# Tuning a minibinder against an SMI1/KNR4 family protein

The target is an SMI1/KNR4 family protein from Rickettsieae, or possibly one domain of it. Its binding site spans loops, strands and helices, mixing aromatic side chains with charged ones.

Target sequence: MMNNIEVEESKRPTNLEEIEKFEKLIQAKLPKDYKKFLLKHNGGHPITETFKLIEPVNAKNTEIGVEWFFALYDGEYSNLTLEFQRTRDELIDKLVVFLPIAYDSGGKICLSIRGDDYGKLYYWTTNWSFWDKDDLDYLYLISNNFTDFINGLYRYELDDNDNIIRRYQDGTVTIEPLRKHE

The 73-residue binder meets this site with two helices.

Starting sequence: MLTEKEKRNKRILAKLKVVGDIIEEDFDKLVEFFNEEGTKTPEGREKFIKRLKKFIKQLAEHIRRLKEFVHHL

This is the structural model for those sequences.
Amino acid sequence: MMNNIEVEESKRPTNLEEIEKFEKLIQAKLPKDYKKFLLKHNGGHPITETFKLIEPVNAKNTEIGVEWFFALYDGEYSNLTLEFQRTRDELIDKLVVFLPIAYDSGGKICLSIRGDDYGKLYYWTTNWSFWDKDDLDYLYLISNNFTDFINGLYRYELDDNDNIIRRYQDGTVTIEPLRKHE
Amino acid sequence: MLTEKEKRNKRILAKLKVVGDIIEEDFDKLVEFFNEEGTKTPEGREKFIKRLKKFIKQLAEHIRRLKEFVHHL
């Protein structure tokens, strides 16, 4: 069951007709939970913005803050259709498996729309950390479905005693000390 | 006491700095690879060129995101 998170700066509401047109464009069906989210919040900034990577992208930080979910609309910024088209245009076979659905400063949150990974979410970073492997961008699995991703988002806080506080939408709170060197 | 708009603006300005820091770090790592490997062999040079092309593509995306941050201020 997907928690009812607070989202700021959503674009105008979308509808099933626009989503179906988008599904024809991408030649795939969106997972039902993500589709429900789009109908409720067409893009925007989640107040519970933060998730934790299972593996660190670099030595500095595993806490990732979602800036914007992309929206299905006709504007220039955070446009789901434009992000799909940019990704498709870079591929030789023009077949998108990992659809970008949200932006973080260091990468993109992507939803698998085809194959055995259908419905899983990945973090697609384009920063220097992949260059140690002498490879292209690397995808990190972050959630098995969109519902678990949304339910796993929290507000990140650092208190005066350098404790990390994570506040989830369901009221759960965790506290742990910040560790920079050991 | 900060208003909700002031909190949002501080968040966006912090994200602008994060993007700037990422660009700088990516460039520094590109230069580091050039000096350590890109000047050593033809294979290192080919890898450097591929990484440079990737940096250029990433920079175009960063610029688009920076424009979006400005739009929200």

All structures and outcomes here are model predictions, and experiments might show otherwise. Each round modifies the parent, the best design so far. Residues belong to the binder unless labelled as the target's.

## Round 1: glutamate 68 to serine

Judged against the parent, the serine variant's predicted hold on the target is looser. In helix 2, Glu68 lies against target Trp68 and Tyr77 and hydrogen-bonds to target Ser78. Serine bonds to target Tyr103 instead, and is probably too short to fill this aromatic patch. The parent stays.

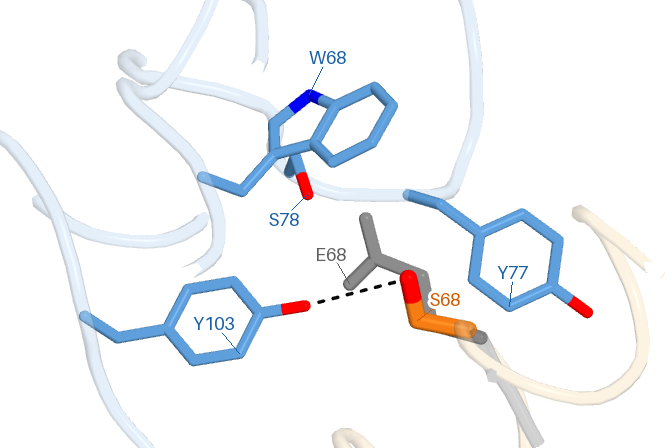
Glutamate 68 to serine, old side chain gray and new orange, with target Trp68, Tyr77, Ser78 and Tyr103 in blue. Here and below, any dashes link polar atoms that lie close in one sampled model; the text counts only contacts that most of the models share.

## Round 2: arginine 8 to leucine, isoleucine 22 to methionine

Under these helix 1 substitutions, predicted affinity holds steady. Leu8 gives up arginine's salt bridge to target Glu9, while Met22 settles onto target Ser105 and Gly106, which isoleucine only grazes. Loss and gain may cancel, and neither substitution is kept.

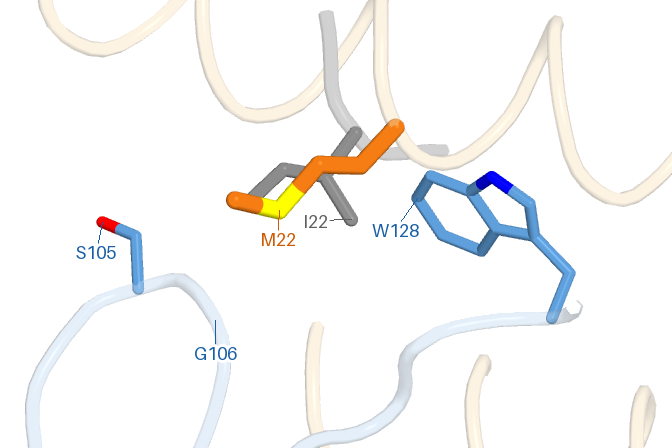
Isoleucine 22 to methionine, with target Ser105, Gly106 and Trp128.

## Round 3: arginine 51 to tryptophan

The tryptophan variant is modelled as neither stronger nor weaker than its parent. Arg51, in helix 2, brushes target Trp131 and Asp132; tryptophan rests on both and hydrogen-bonds to the aspartate. Contacts lost at Arg8 and Phe69 may offset this, and arginine stays.

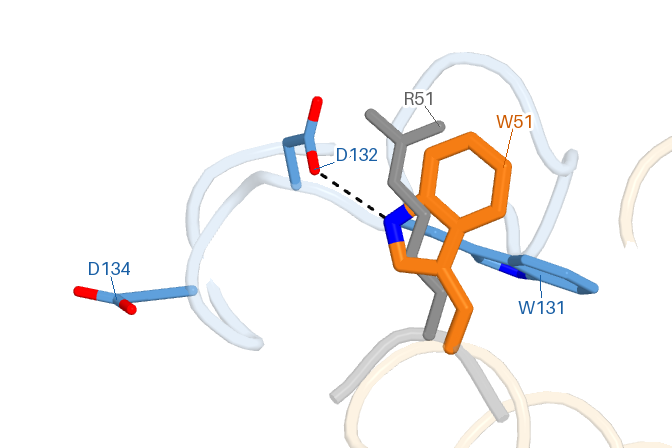
Arginine 51 to tryptophan, with target Trp131, Asp132 and Asp134.

## Round 4: aspartate 26 to asparagine, lysine 57 to arginine

With this pair, the predicted hold is firmer. In helix 1, Asn26 only skims the target loop around Trp128, as aspartate does. In helix 2, Lys57 has no stable partner, whereas arginine forms a salt bridge with target Glu90. Its longer reach plausibly helps, but this round cannot separate the substitutions. Both carry forward.

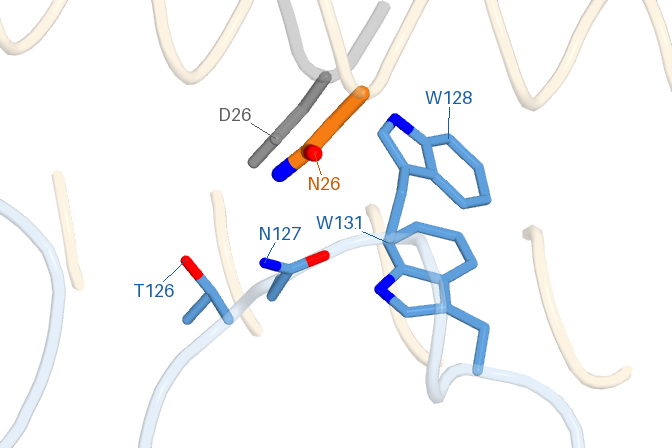
Aspartate 26 to asparagine, with target Thr126, Asn127, Trp128 and Trp131.

## Round 5: glutamate 25 to aspartate

Under this substitution, computed affinity is essentially unchanged. Glu25, in helix 1, hardly reaches target Trp128, while aspartate hydrogen-bonds to target Ser129. A new hydrogen bond need not pay, since polar groups give up water to form it. Glutamate stays.

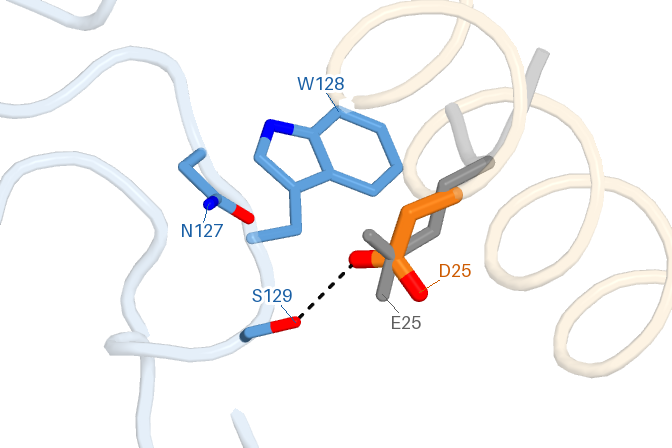
Glutamate 25 to aspartate, with target Asn127, Trp128 and Ser129.

## Round 6: isoleucine 22 to asparagine

The asparagine variant is predicted to be the stronger binder, and becomes the parent. Ile22 leans on target Ser105; asparagine instead hydrogen-bonds to target Asn127 and the backbone of target Trp128. An amide can donate and accept hydrogen bonds, which may suit this loop better than nonpolar isoleucine or methionine. The binder also shifts, and Arg8 gains salt bridges to target Glu8 and Glu9.

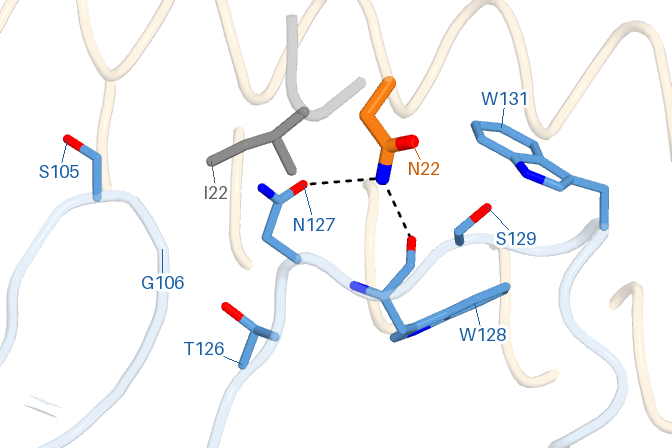
Isoleucine 22 to asparagine, with target Ser105, Asn127 and Trp128.

## Round 7: arginine 64 to leucine

The leucine variant's modelled hold is far looser than the parent's. Arg64, in helix 2, lies against target Arg86 despite their like charges; leucine meets target Tyr77 instead. The binder moves, taking Arg8 off target Glu8 and His45, and Ile12 off target Glu67. That rearrangement may outweigh any relief from repulsion. Arginine stays.

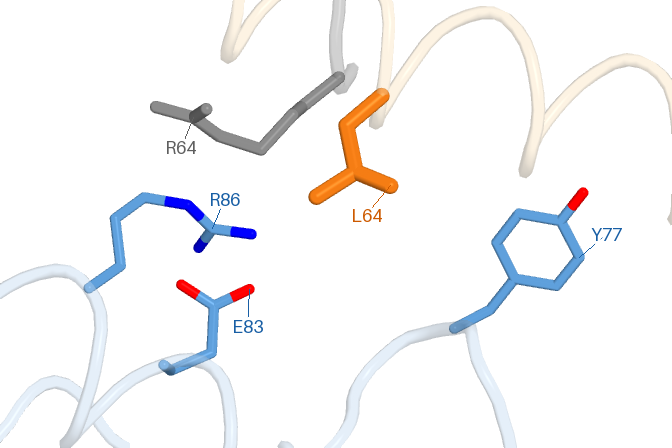
Arginine 64 to leucine, with target Tyr77, Glu83 and Arg86.

## Round 8: isoleucine 23 to valine

With valine, expected affinity holds steady. Neither side chain at this helix 1 position engages the target consistently, so trimming it seems to matter little, although Asn22 loses its bond to the target backbone. The parent stays.

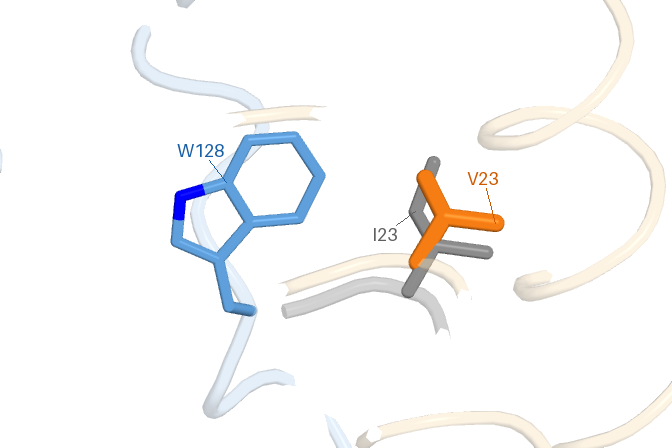
Isoleucine 23 to valine, with target Trp128.

## Round 9: lysine 15 to arginine, arginine 64 to leucine

This variant is predicted to bind about as strongly as its parent. In helix 1, Arg15 preserves lysine's salt bridge to target Asp104, touches target Ser105 and hydrogen-bonds to target Tyr123. Leu64 only grazes target Glu83 and Arg86. Since leucine alone does much worse, Arg15 appears to compensate. Neither is kept.

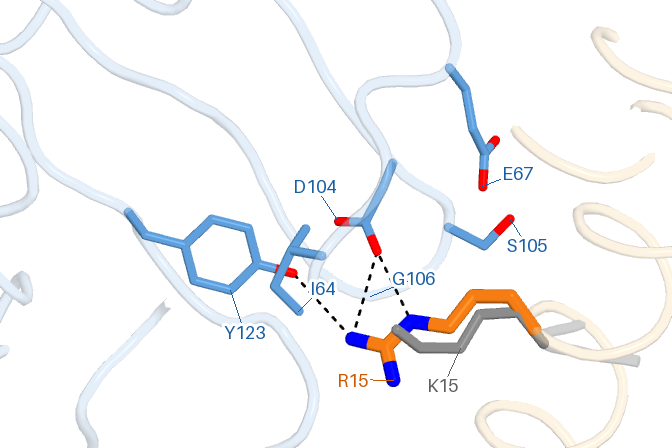
Lysine 15 to arginine, with target Asp104, Ser105 and Tyr123.

## Round 10: glutamate 25 to aspartate

Against the current parent, the aspartate variant's predicted hold is far looser. Neither acid has a lasting target contact, so local interactions do not explain this, but the binder shifts and loses the same Arg8 and Ile12 contacts as in round 7. A substitution that is neutral alongside Ile22 is thus costly alongside Asn22, and it is dropped.

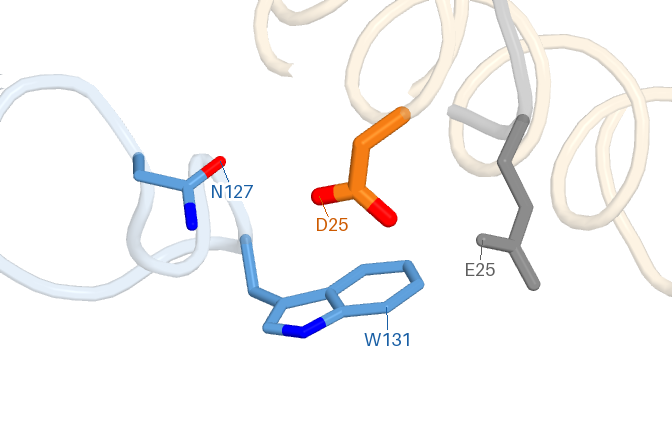
Glutamate 25 to aspartate, with target Asn127 and Trp131.

## Round 11: glutamine 58 to methionine

With methionine, modelled affinity stays level. Gln58, in helix 2, hydrogen-bonds to the backbone of target Thr126 and rests on target Trp128; methionine scarcely meets either. Those contacts seem dispensable, though glutamine is retained.

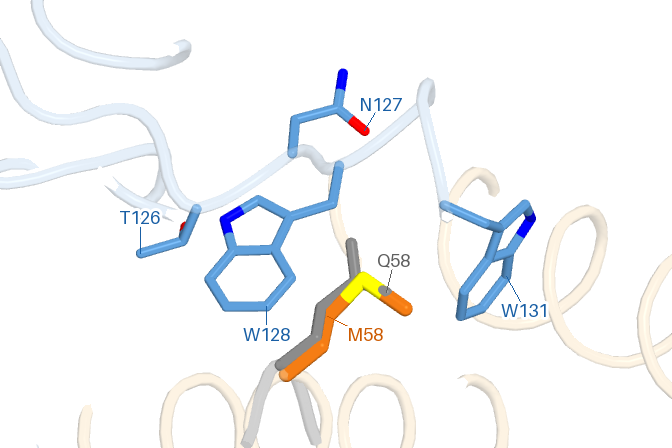
Glutamine 58 to methionine, with target Thr126 and Trp128.

## Round 12: leucine 30 to proline

The proline variant is computed to be the weaker binder. Neither residue holds a target contact, but proline lacks the backbone hydrogen that helices rely on and may distort helix 1. The binder shifts, again losing Arg8 and Ile12 contacts. Leucine stays.

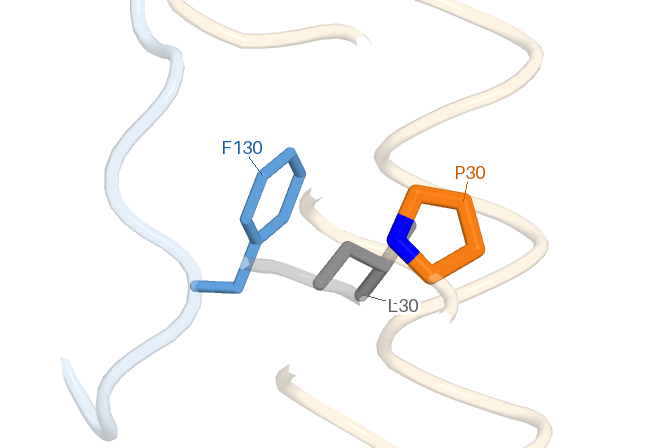
Leucine 30 to proline, with target Phe130.

## Round 13: lysine 54 to glutamate

The glutamate variant's expected hold is neither firmer nor looser. Both side chains reach from helix 2 to lie on target Trp128, suggesting that this contact depends little on charge. The parent stays.

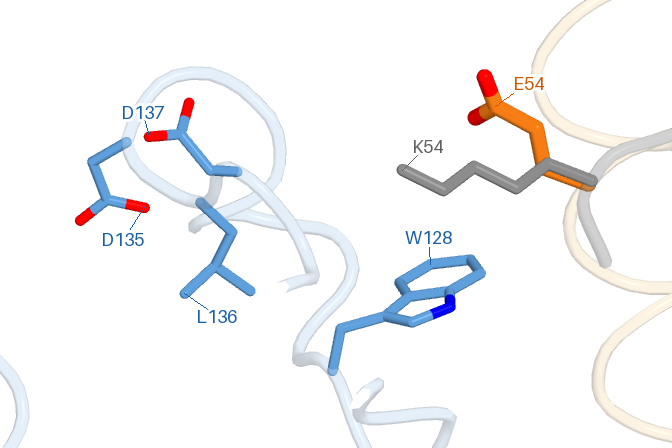
Lysine 54 to glutamate, with target Trp128, Asp135 and Asp137.

## Round 14: phenylalanine 55 to leucine, glutamate 68 to isoleucine

Under these helix 2 substitutions, predicted affinity goes down. Leu55 loses phenylalanine's faint contact with target Trp128. Ile68 still touches target Tyr77 and Tyr103, but cannot make glutamate's hydrogen bonds to target Ser78 and Tyr103. That loss is a likely cause, though Leu55 may contribute. Both are dropped.

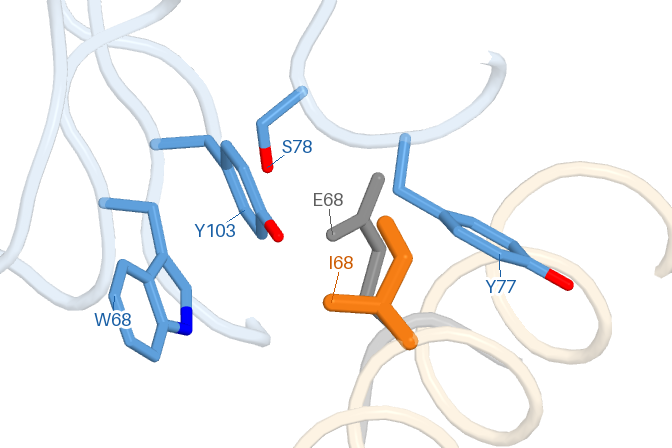
Glutamate 68 to isoleucine, with target Tyr77, Ser78 and Tyr103.

## Round 15: lysine 15 to proline, glutamate 68 to aspartate

This variant is modelled as a far weaker binder. Pro15 forfeits the salt bridge to target Asp104 and may bend helix 1. The shorter Asp68 still bonds to the backbone of target Ser78, but loses the bonds to target hydroxyls and sits near the like-charged target Glu83. Either substitution could be responsible, and neither is kept.

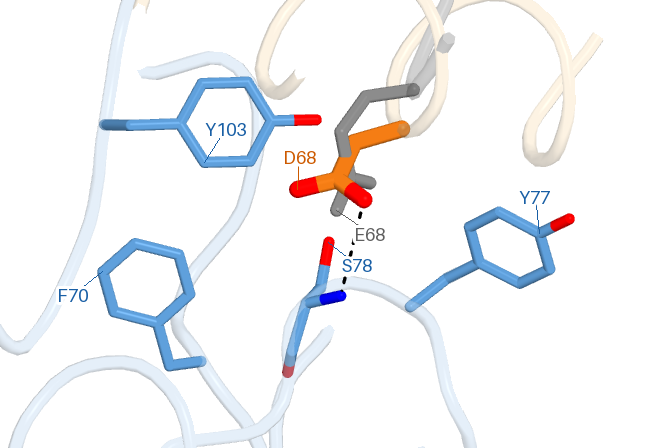
Glutamate 68 to aspartate, with target Tyr77, Ser78 and Tyr103.

## Round 16: asparagine 26 to aspartate

With aspartate restored, the predicted hold is far looser. In this parent, Asn26 hydrogen-bonds to the backbone of target Trp128 and rests on target Phe130. Aspartate touches target Trp131 instead, and the binder shifts. This isolates the value of Asn26 in the present background, perhaps because the loop prefers a neutral hydrogen-bond donor. Asparagine stays.

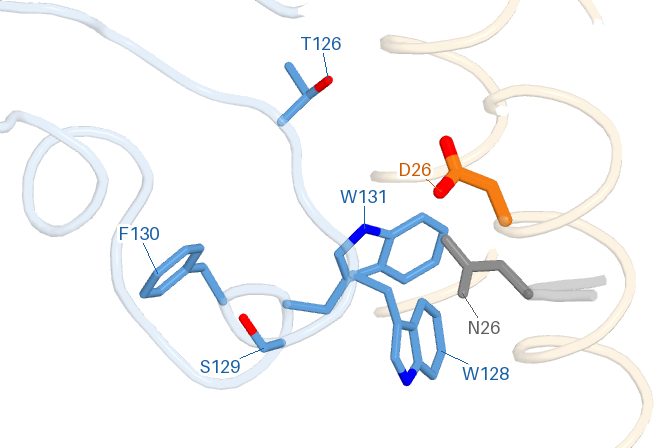
Asparagine 26 to aspartate, with target Trp128, Phe130 and Trp131.

## The resulting design

The best design comes from round 6 and combines isoleucine 22 to asparagine, aspartate 26 to asparagine and lysine 57 to arginine. It is predicted to bind far better than the start, with a confidently modelled interface.

Final sequence: MLTEKEKRNKRILAKLKVVGDNIEENFDKLVEFFNEEGTKTPEGREKFIKRLKKFIRQLAEHIRRLKEFVHHL

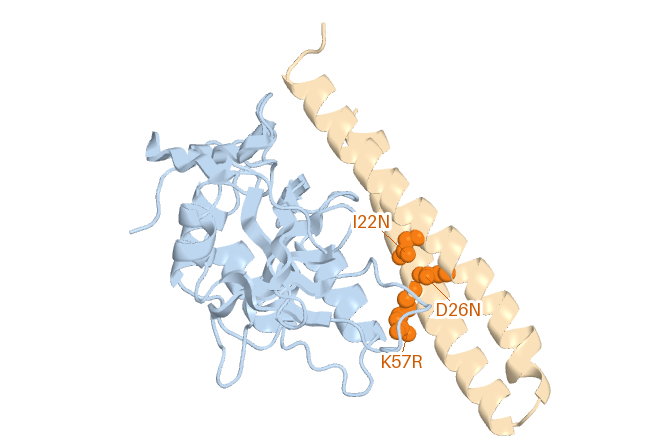
The final complex, target pale blue and binder pale orange, with side chains that differ from the start as orange spheres.

## What this target wants

On helix 1, the predictions favor neutral amides at positions 22 and 26, bonding to the target loop around Trp128. The preferred arrangement also places Arg8 by target Glu8 and Glu9, and a positive side chain at 15 by target Asp104.

On helix 2, they favor glutamate at 68, with the length and polarity to bond to target Ser78 and Tyr103. Arg57 beside target Glu90 may help, though it is never tested alone. Positions 54 and 58 tolerate the substitutions tried.

The predictions argue against proline in helix 1, short or nonpolar residues at 68, leucine at 64 on its own, and aspartate at 25 or 26 once Asn22 is present.